# Minibinder variants against a YchJ-like protein

The target was the YchJ-like middle NTF2-like domain-containing protein from Flavobacteriales.

Target sequence: MNCPCCSGKSYEECCKPYHTGEKHAPTAEALMRSRFSAFAIPNGEYLMETTLPGKRKYHNKQDLQEWGEINEWTKLEIIQTPALNHVEFKAYYTDQDGHPQIHHEFSVFQKMHERWYYVSGEFLN

Starting minibinder sequence: MIAELERMLERAAVPGFPKFMLYNLVKRFIQRFGSYLSEEELAELKRLNRALDATPDDDPEQFEVKRELREYLMRLIREVIRILRRQ

A model of the two together, with the target as the first chain:
Amino acid sequence: MNCPCCSGKSYEECCKPYHTGEKHAPTAEALMRSRFSAFAIPNGEYLMETTLPGKRKYHNKQDLQEWGEINEWTKLEIIQTPALNHVEFKAYYTDQDGHPQIHHEFSVFQKMHERWYYVSGEFLN
Amino acid sequence: MIAELERMLERAAVPGFPKFMLYNLVKRFIQRFGSYLSEEELAELKRLNRALDATPDDDPEQFEVKRELREYLMRLIREVIRILRRQ
């Protein structure tokens, strides 16, 4: 099956190794793609594990899981990567009432001990 | 339409509703039902939603920012339900 992150690769060749823990995402963009796939599967545990450790207390694994579940994730578009730790993207989904939605975000990531983590984002729409 | 608004109301009522989900809920409400709001109501809802975006997760003010937005959103949702029921 094609990877939800829209890389053009199969899930098995793209995001699955990150979700199973076999490998870690090598860049902020790869992490962002793997987190989008994690919403689409869904995989709330991966979303929590890839959140910066000091920020995890502000998130809830079950809430992340549910948001992934109630939406139908249709496309990820990477707009720009203006720095090593920055990704601007549009996430396209159909909400639970059948309406198309776009989440447009400029996200900040941090690399710690050779692993990338999500830090925060600014909502652009 | 009323069923959709009732689901939005239920989600807004959860005090622990995550920042990004609340932000997107408000944006969705404005997109689909903003035409039922006055200019003043729409502007205030947008202002509160931008304030949420601007409030980092570790800000002690975030709880209050979320509460104010949730309560205002819930009031507007109920008003739109009342408008629709009169039709």

Each binding outcome was computed from a predicted structure, and nothing was measured.

## Round 1: Q62→Y

Q62, in the binder's helix 4, had no consistent contact with the target. The predicted binding outlook for Q62→Y was negative against the parent sequence (the best design so far, here the starting one). The variant could not be placed reliably on the target, and the contacts did not explain the loss.

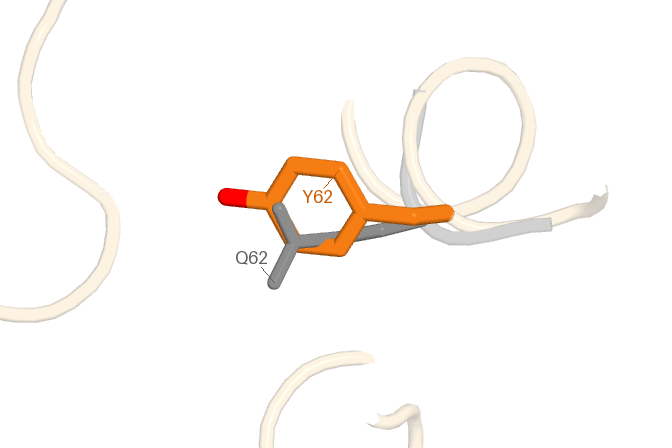
Q62→Y overlaid on the parent's pose, with the old side chain gray and the new one orange; target residues, blue in close-ups, were too distant to draw. These views use one predicted model apiece and draw its polar contacts as dashes; the text goes by what most predictions agree on, which may be fewer bonds.

## Round 2: N24→M

N24, in the binder's helix 2, hydrogen-bonded to target H103. The N24→M variant was predicted to bind far worse, and its position on the target was uncertain. Methionine lacks asparagine's amide, so the mutation probably removed a useful polar contact.

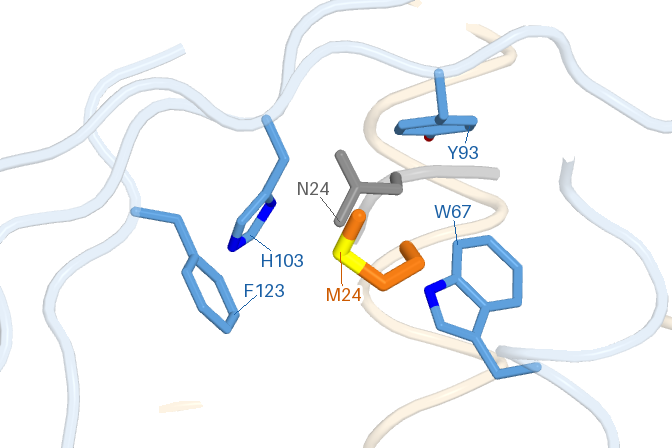
N24→M with target W67, Y93, H103 and F123.

## Round 3: E4→A + N24→H + L25→A

Binder E4, in helix 1, lay against target D97 despite their shared negative charge. N24 bonded to target H103, while its neighbour L25 had no regular partner. Seemingly, the variant's predicted affinity was far lower than that of the parent sequence. No dependable complex emerged. Histidine may not reproduce asparagine's hydrogen-bond geometry, but the three effects could not be separated.

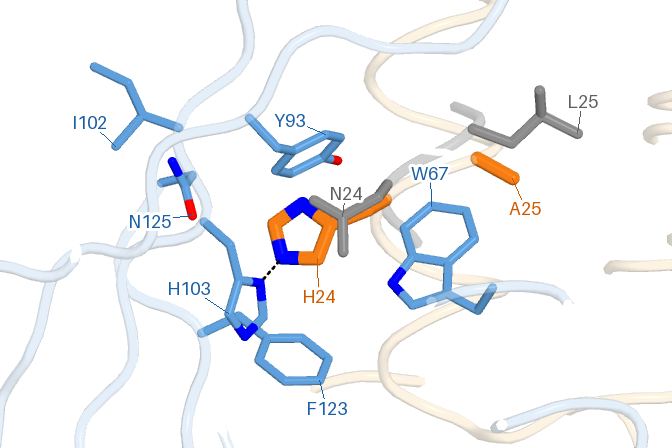
N24→H + L25→A with target residues including W67, Y93 and H103.

## Round 4: E4→L + R7→M + R28→F

Binder E4 touched target D97, and R7, also in helix 1, formed a salt bridge with it. In helix 2, R28 bridged to target D95 and rested against target Q101. The computed binding outlook was strongly negative, with no clear placement. Offering three hydrophobic side chains to an acidic patch plausibly sacrificed both salt bridges, though no single mutation could be blamed.

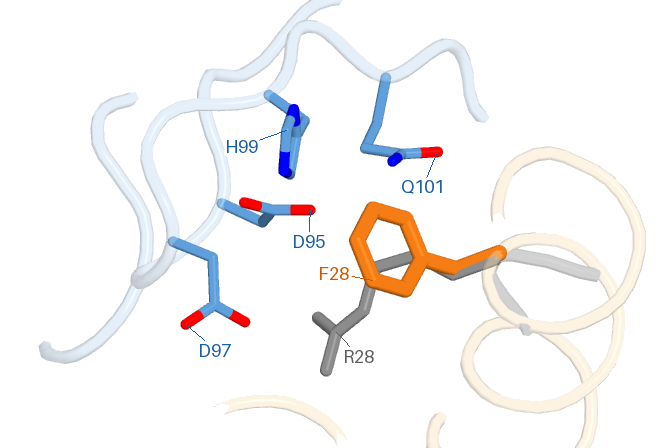
R28→F overlaid on the parent's pose, with target D95, D97, H99 and Q101.

## Round 5: N24→Y

Tyrosine replaced the binder asparagine that bonded to target H103. The N24→Y variant was modelled as binding far worse, and its orientation was unresolved. Tyrosine can hydrogen-bond, but its hydroxyl lies much farther from the backbone, probably too far out to replace the amide.

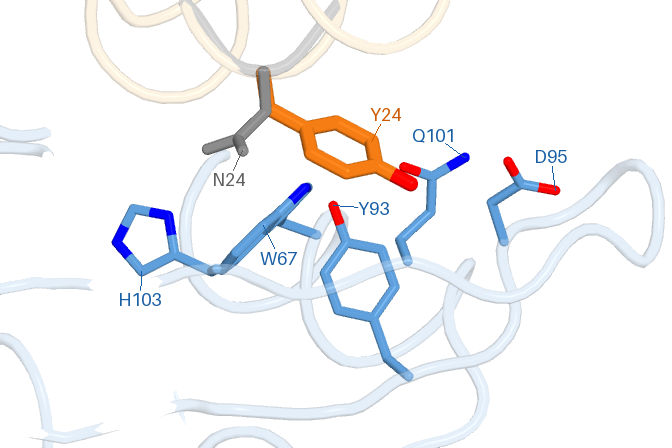
N24→Y overlaid on the parent's pose, with target W67, Y93, D95, Q101 and H103.

## Round 6: E4→D + R11→L + D58→G

In the binder's helix 1, E4 lay against target D97 and R11 grazed target I70 and Q96. Binder D58, in a loop, rested on target Y58. Predicted affinity appeared far lower than the parent's. The model gave no trustworthy contacts, leaving open whether the shorter acid, the lost positive charge or the more flexible loop mattered most.

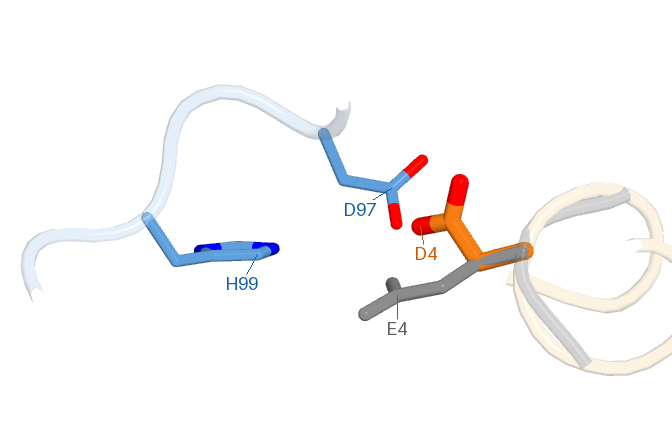
E4→D overlaid on the parent's pose, with target D97 and H99.

## Round 7: K27→T

From the binder's helix 2, K27 hydrogen-bonded to the backbone of target I102 and leaned on target N125. The predicted binding outlook for K27→T was strongly negative, and the variant found no settled position. Threonine is probably too short to reach these partners, and its branched side chain is less suited to a helix.

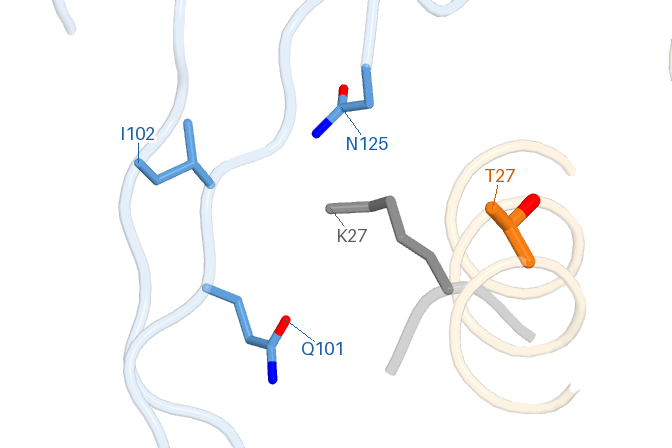
K27→T with target Q101, I102 and N125.

## Round 8: E4→S + R11→F + P18→L

Binder E4 touched target D97, and R11 brushed target I70 and Q96. P18, in the loop before helix 2, sat against target D63. This variant was expected to bind worse, and its contacts could not be read reliably. Losing proline may have loosened the approach to helix 2, but either accompanying mutation could also have contributed.

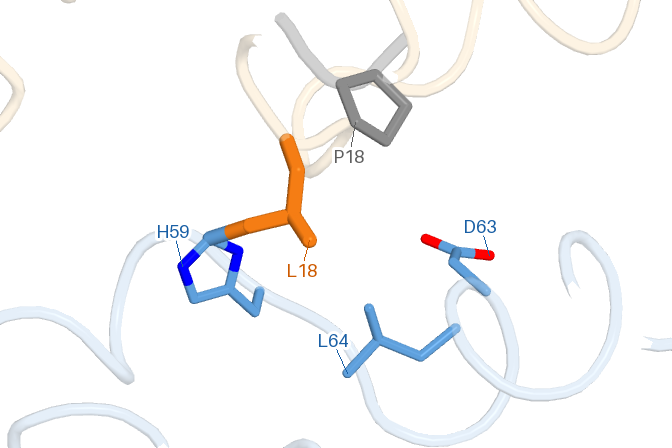
P18→L with target H59, D63 and L64.

## Round 9: N24→T

Threonine, another small polar residue, replaced the binder's hydrogen-bond partner for target H103. Seemingly, the variant's computed affinity was far below that of the parent sequence, with no convincing bound arrangement. Together with methionine and tyrosine, this suggested that the site depended on asparagine's particular reach and geometry, beyond polarity or size alone.

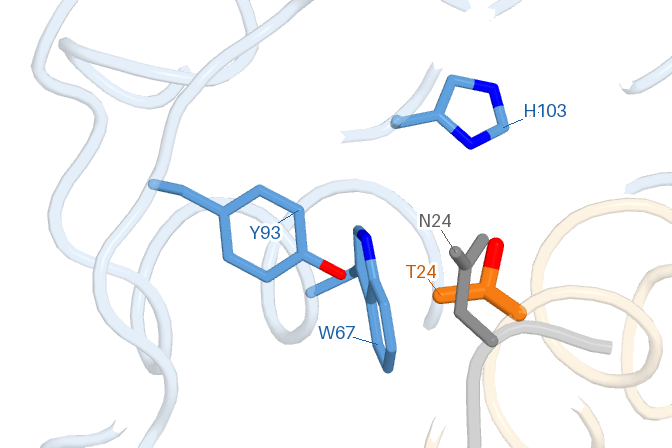
N24→T with target W67, Y93 and H103.

## Round 10: D58→L

Binder loop residue D58 lay against the ring of target Y58. The modelled binding outlook for D58→L was strongly negative, and the complex was poorly defined. Although leucine can sit well on an aromatic ring, aspartate may have supported the loop's shape or complemented nearby target K55.

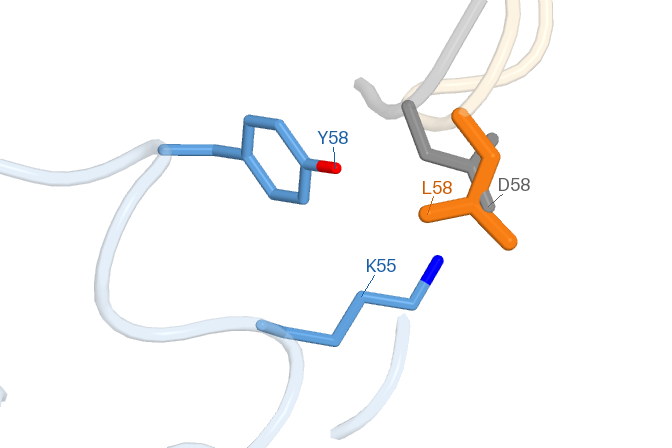
D58→L overlaid on the parent's pose, with target K55 and Y58.

## Round 11: D53→I

D53, in the binder's helix 3, touched target F123 and hydrogen-bonded to its backbone, while lying near the like-charged target E122. The D53→I variant was predicted to bind worse and could not be positioned with confidence. Losing the hydrogen bond probably cost more than was gained by removing the repulsion.

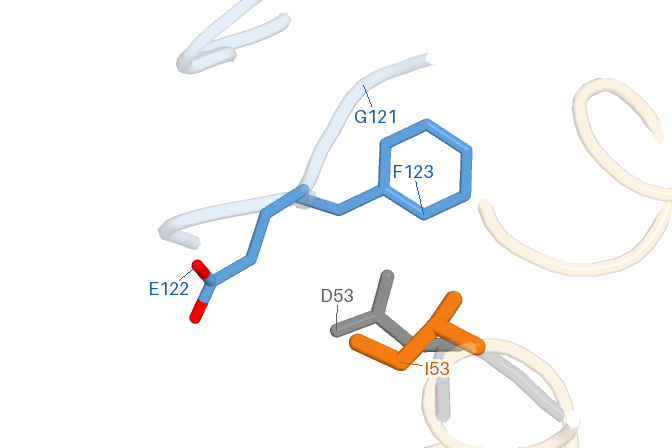
D53→I overlaid on the parent's pose, with target G121, E122 and F123.

## Round 12: E4→R

This mutation reversed the charge of binder E4, which lay against acidic target D97. The variant's predicted affinity seemed far lower than the parent's. There was no reliable structure in which to look for a new salt bridge. Simple charge pairing would have favored arginine, so the contacts left this result unexplained.

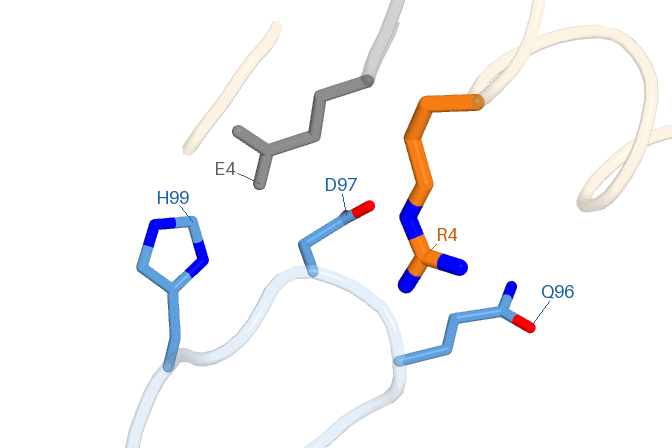
E4→R with target Q96, D97 and H99.

## Round 13: V14→R

V14, in the loop between the binder's first two helices, made no lasting target contact. The predicted binding outlook for V14→R was strongly positive, and the variant became the parent sequence. R14 formed a salt bridge with target D63. Its long, positive side chain apparently reached an acidic helix that valine could not, adding an anchor without replacing an existing one.

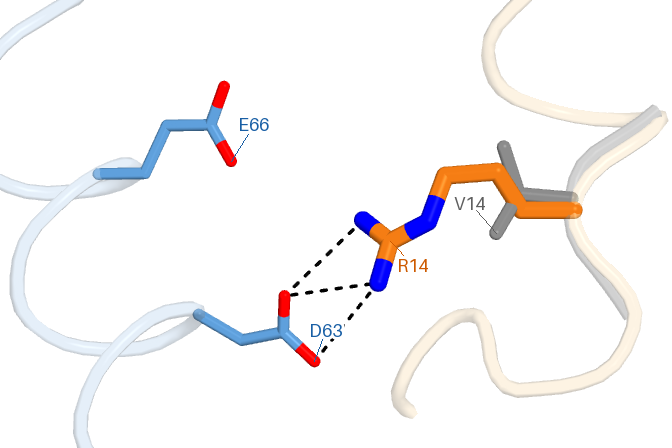
V14→R with target D63 and E66.

## Round 14: E4→Q

On the new parent, glutamine removed the charge of binder E4 beside target D97 while preserving its size. The E4→Q variant was computed to bind far worse. Q4 still touched target D97, and binder R14 gained a salt bridge with target E66. Neither observation accounted for the drop, but easing the apparent repulsion was again insufficient to help.

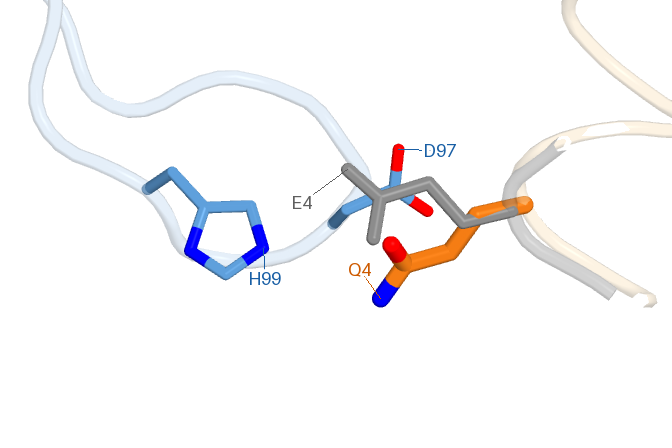
E4→Q with target D97 and H99.

## Round 15: Y23→W

Y23, in the binder's helix 2, lay against target F123 and N125 and hydrogen-bonded to the latter's backbone. Seemingly, predicted affinity with Y23→W was far lower than that of the parent sequence.

W23 retained only the contact with target F123, and binder K27 lost a hydrogen bond to target N125. Elsewhere, binder R14 gained a salt bridge with target E66 and binder M21 met target L64. The bulkier ring, lacking tyrosine's hydroxyl, probably weakened the hold on the target's C-terminus more than those gains could offset.

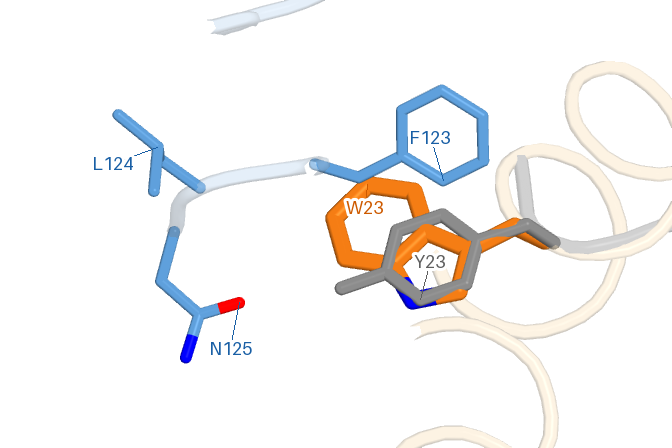
Y23→W with target F123, L124 and N125.

## Round 16: K19→G

K19, at the start of the binder's helix 2, rested against target F123. The computed binding outlook for K19→G was strongly negative. The binder adopted a different pose, in which G19 only grazed target M1. Glycine removes the side chain and tends to destabilize helices, and either effect could have undermined the original arrangement.

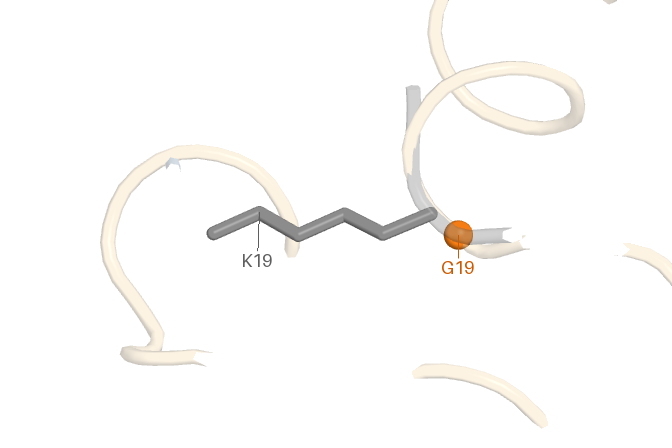
K19→G with the parent binder overlaid on the variant's pose and no target residue near enough to draw.

## Round 17: D57→E + Q62→Y

Binder loop residue D57 touched target Y58, while Q62 in helix 4 had no regular partner. The double variant was predicted to bind better, and both mutations joined R14 in the parent sequence.

E57 stayed against target Y58 and added a salt bridge with target K55, whereas Y62 only brushed target Y58. Binder R14 gained a bridge to target E66 and binder M21 met target L64, while packing was lost between binder Y23 and target N125 and between binder R28 and target Q101. Glutamate's extra reach was a plausible explanation, since Q62→Y alone had fared worse on the starting sequence, but D57→E was never tested separately.

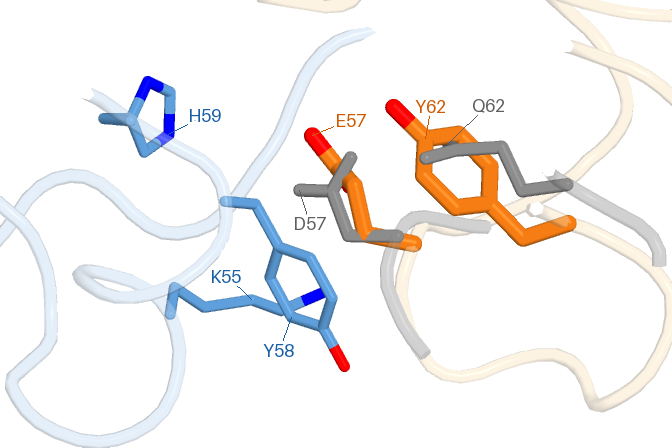
D57→E + Q62→Y with target K55, Y58 and H59.

## Round 18: L25→V

L25, in the binder's helix 2, had no consistent target contact. The predicted affinity of the L25→V variant appeared higher than the parent's, and the mutation was carried forward. V25 settled against target W67, although binder R14 lost its bridge to target E66. The compact valine may have fitted the tryptophan better, extending the hydrophobic patch formed by binder F20 and M21.

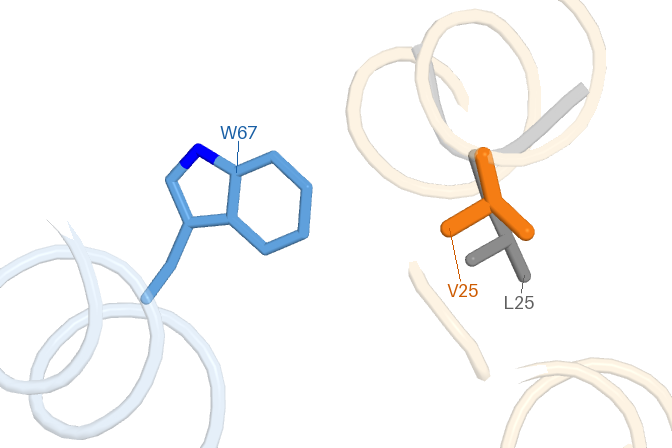
L25→V with target W67.

## Round 19: E4→S + F17→I + R28→Q

Binder E4 lay against target D97, loop residue F17 skimmed target W67, and R28 formed a salt bridge with target D95. The predicted binding outlook was positive, and all three mutations were kept.

S4 hydrogen-bonded to target D97, and I17 lightly touched target D63. Q28 hydrogen-bonded to target Y93 and lay against target D95 and Q101. Binder R11 and R14 both gained salt bridges with target E66, although binder E10 came close to that same acid and binder M21 lost contact with target L64. The new polar contacts may together have outweighed the losses. No single mutation could take the credit, and E4→S had also appeared in the poorer variant of round 8.

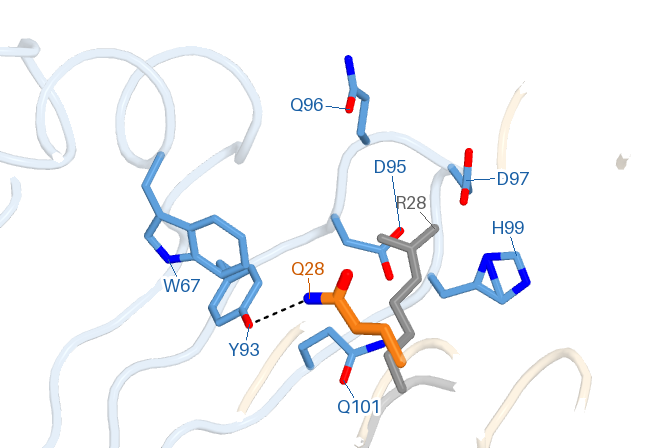
R28→Q with target residues including Y93, D95 and Q101.

## The best design

The round 19 variant was the overall best, with a confidently modelled interface and far better predicted binding than the start. It carried E4→S + V14→R + F17→I + L25→V + R28→Q + D57→E + Q62→Y.

Final sequence: MIASLERMLERAARPGIPKFMLYNVVKQFIQRFGSYLSEEELAELKRLNRALDATPEDDPEYFEVKRELREYLMRLIREVIRILRRQ

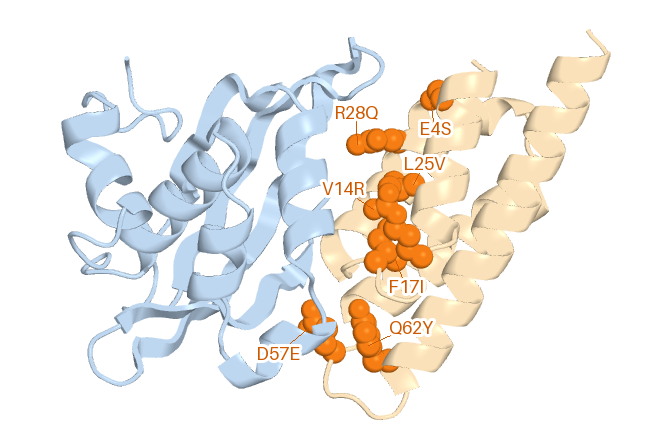
The final complex, with the target pale blue, the binder pale orange and side chains that differ from the start as orange spheres.

## What the target wants from a binder

The predictions favored a central helix combining hydrophobic packing with well-placed hydrogen bonds. Binder F20, M21 and V25 covered target W67, while binder K19, F20 and Y23 met target F123. Asparagine was preferred at binder position 24, facing target H103, as were tyrosine at 23, lysine at 27 and aspartate at 53 along the target's C-terminal stretch.

Around that core, they favored long, complementary charges: arginine at binder position 14 for target D63 and E66 and, less certainly, glutamate at 57 for target K55. Polar residues suited the target's Y93 to Q101 segment, including binder R7 and, as part of a combination, S4 and Q28.

The predictions argued against replacing binder N24, shortening K19 or K27, enlarging Y23 to tryptophan, or making D53 or D58 hydrophobic. They also discouraged judging a position by charge alone, since both arginine and glutamine at binder position 4 sharply lowered predicted binding.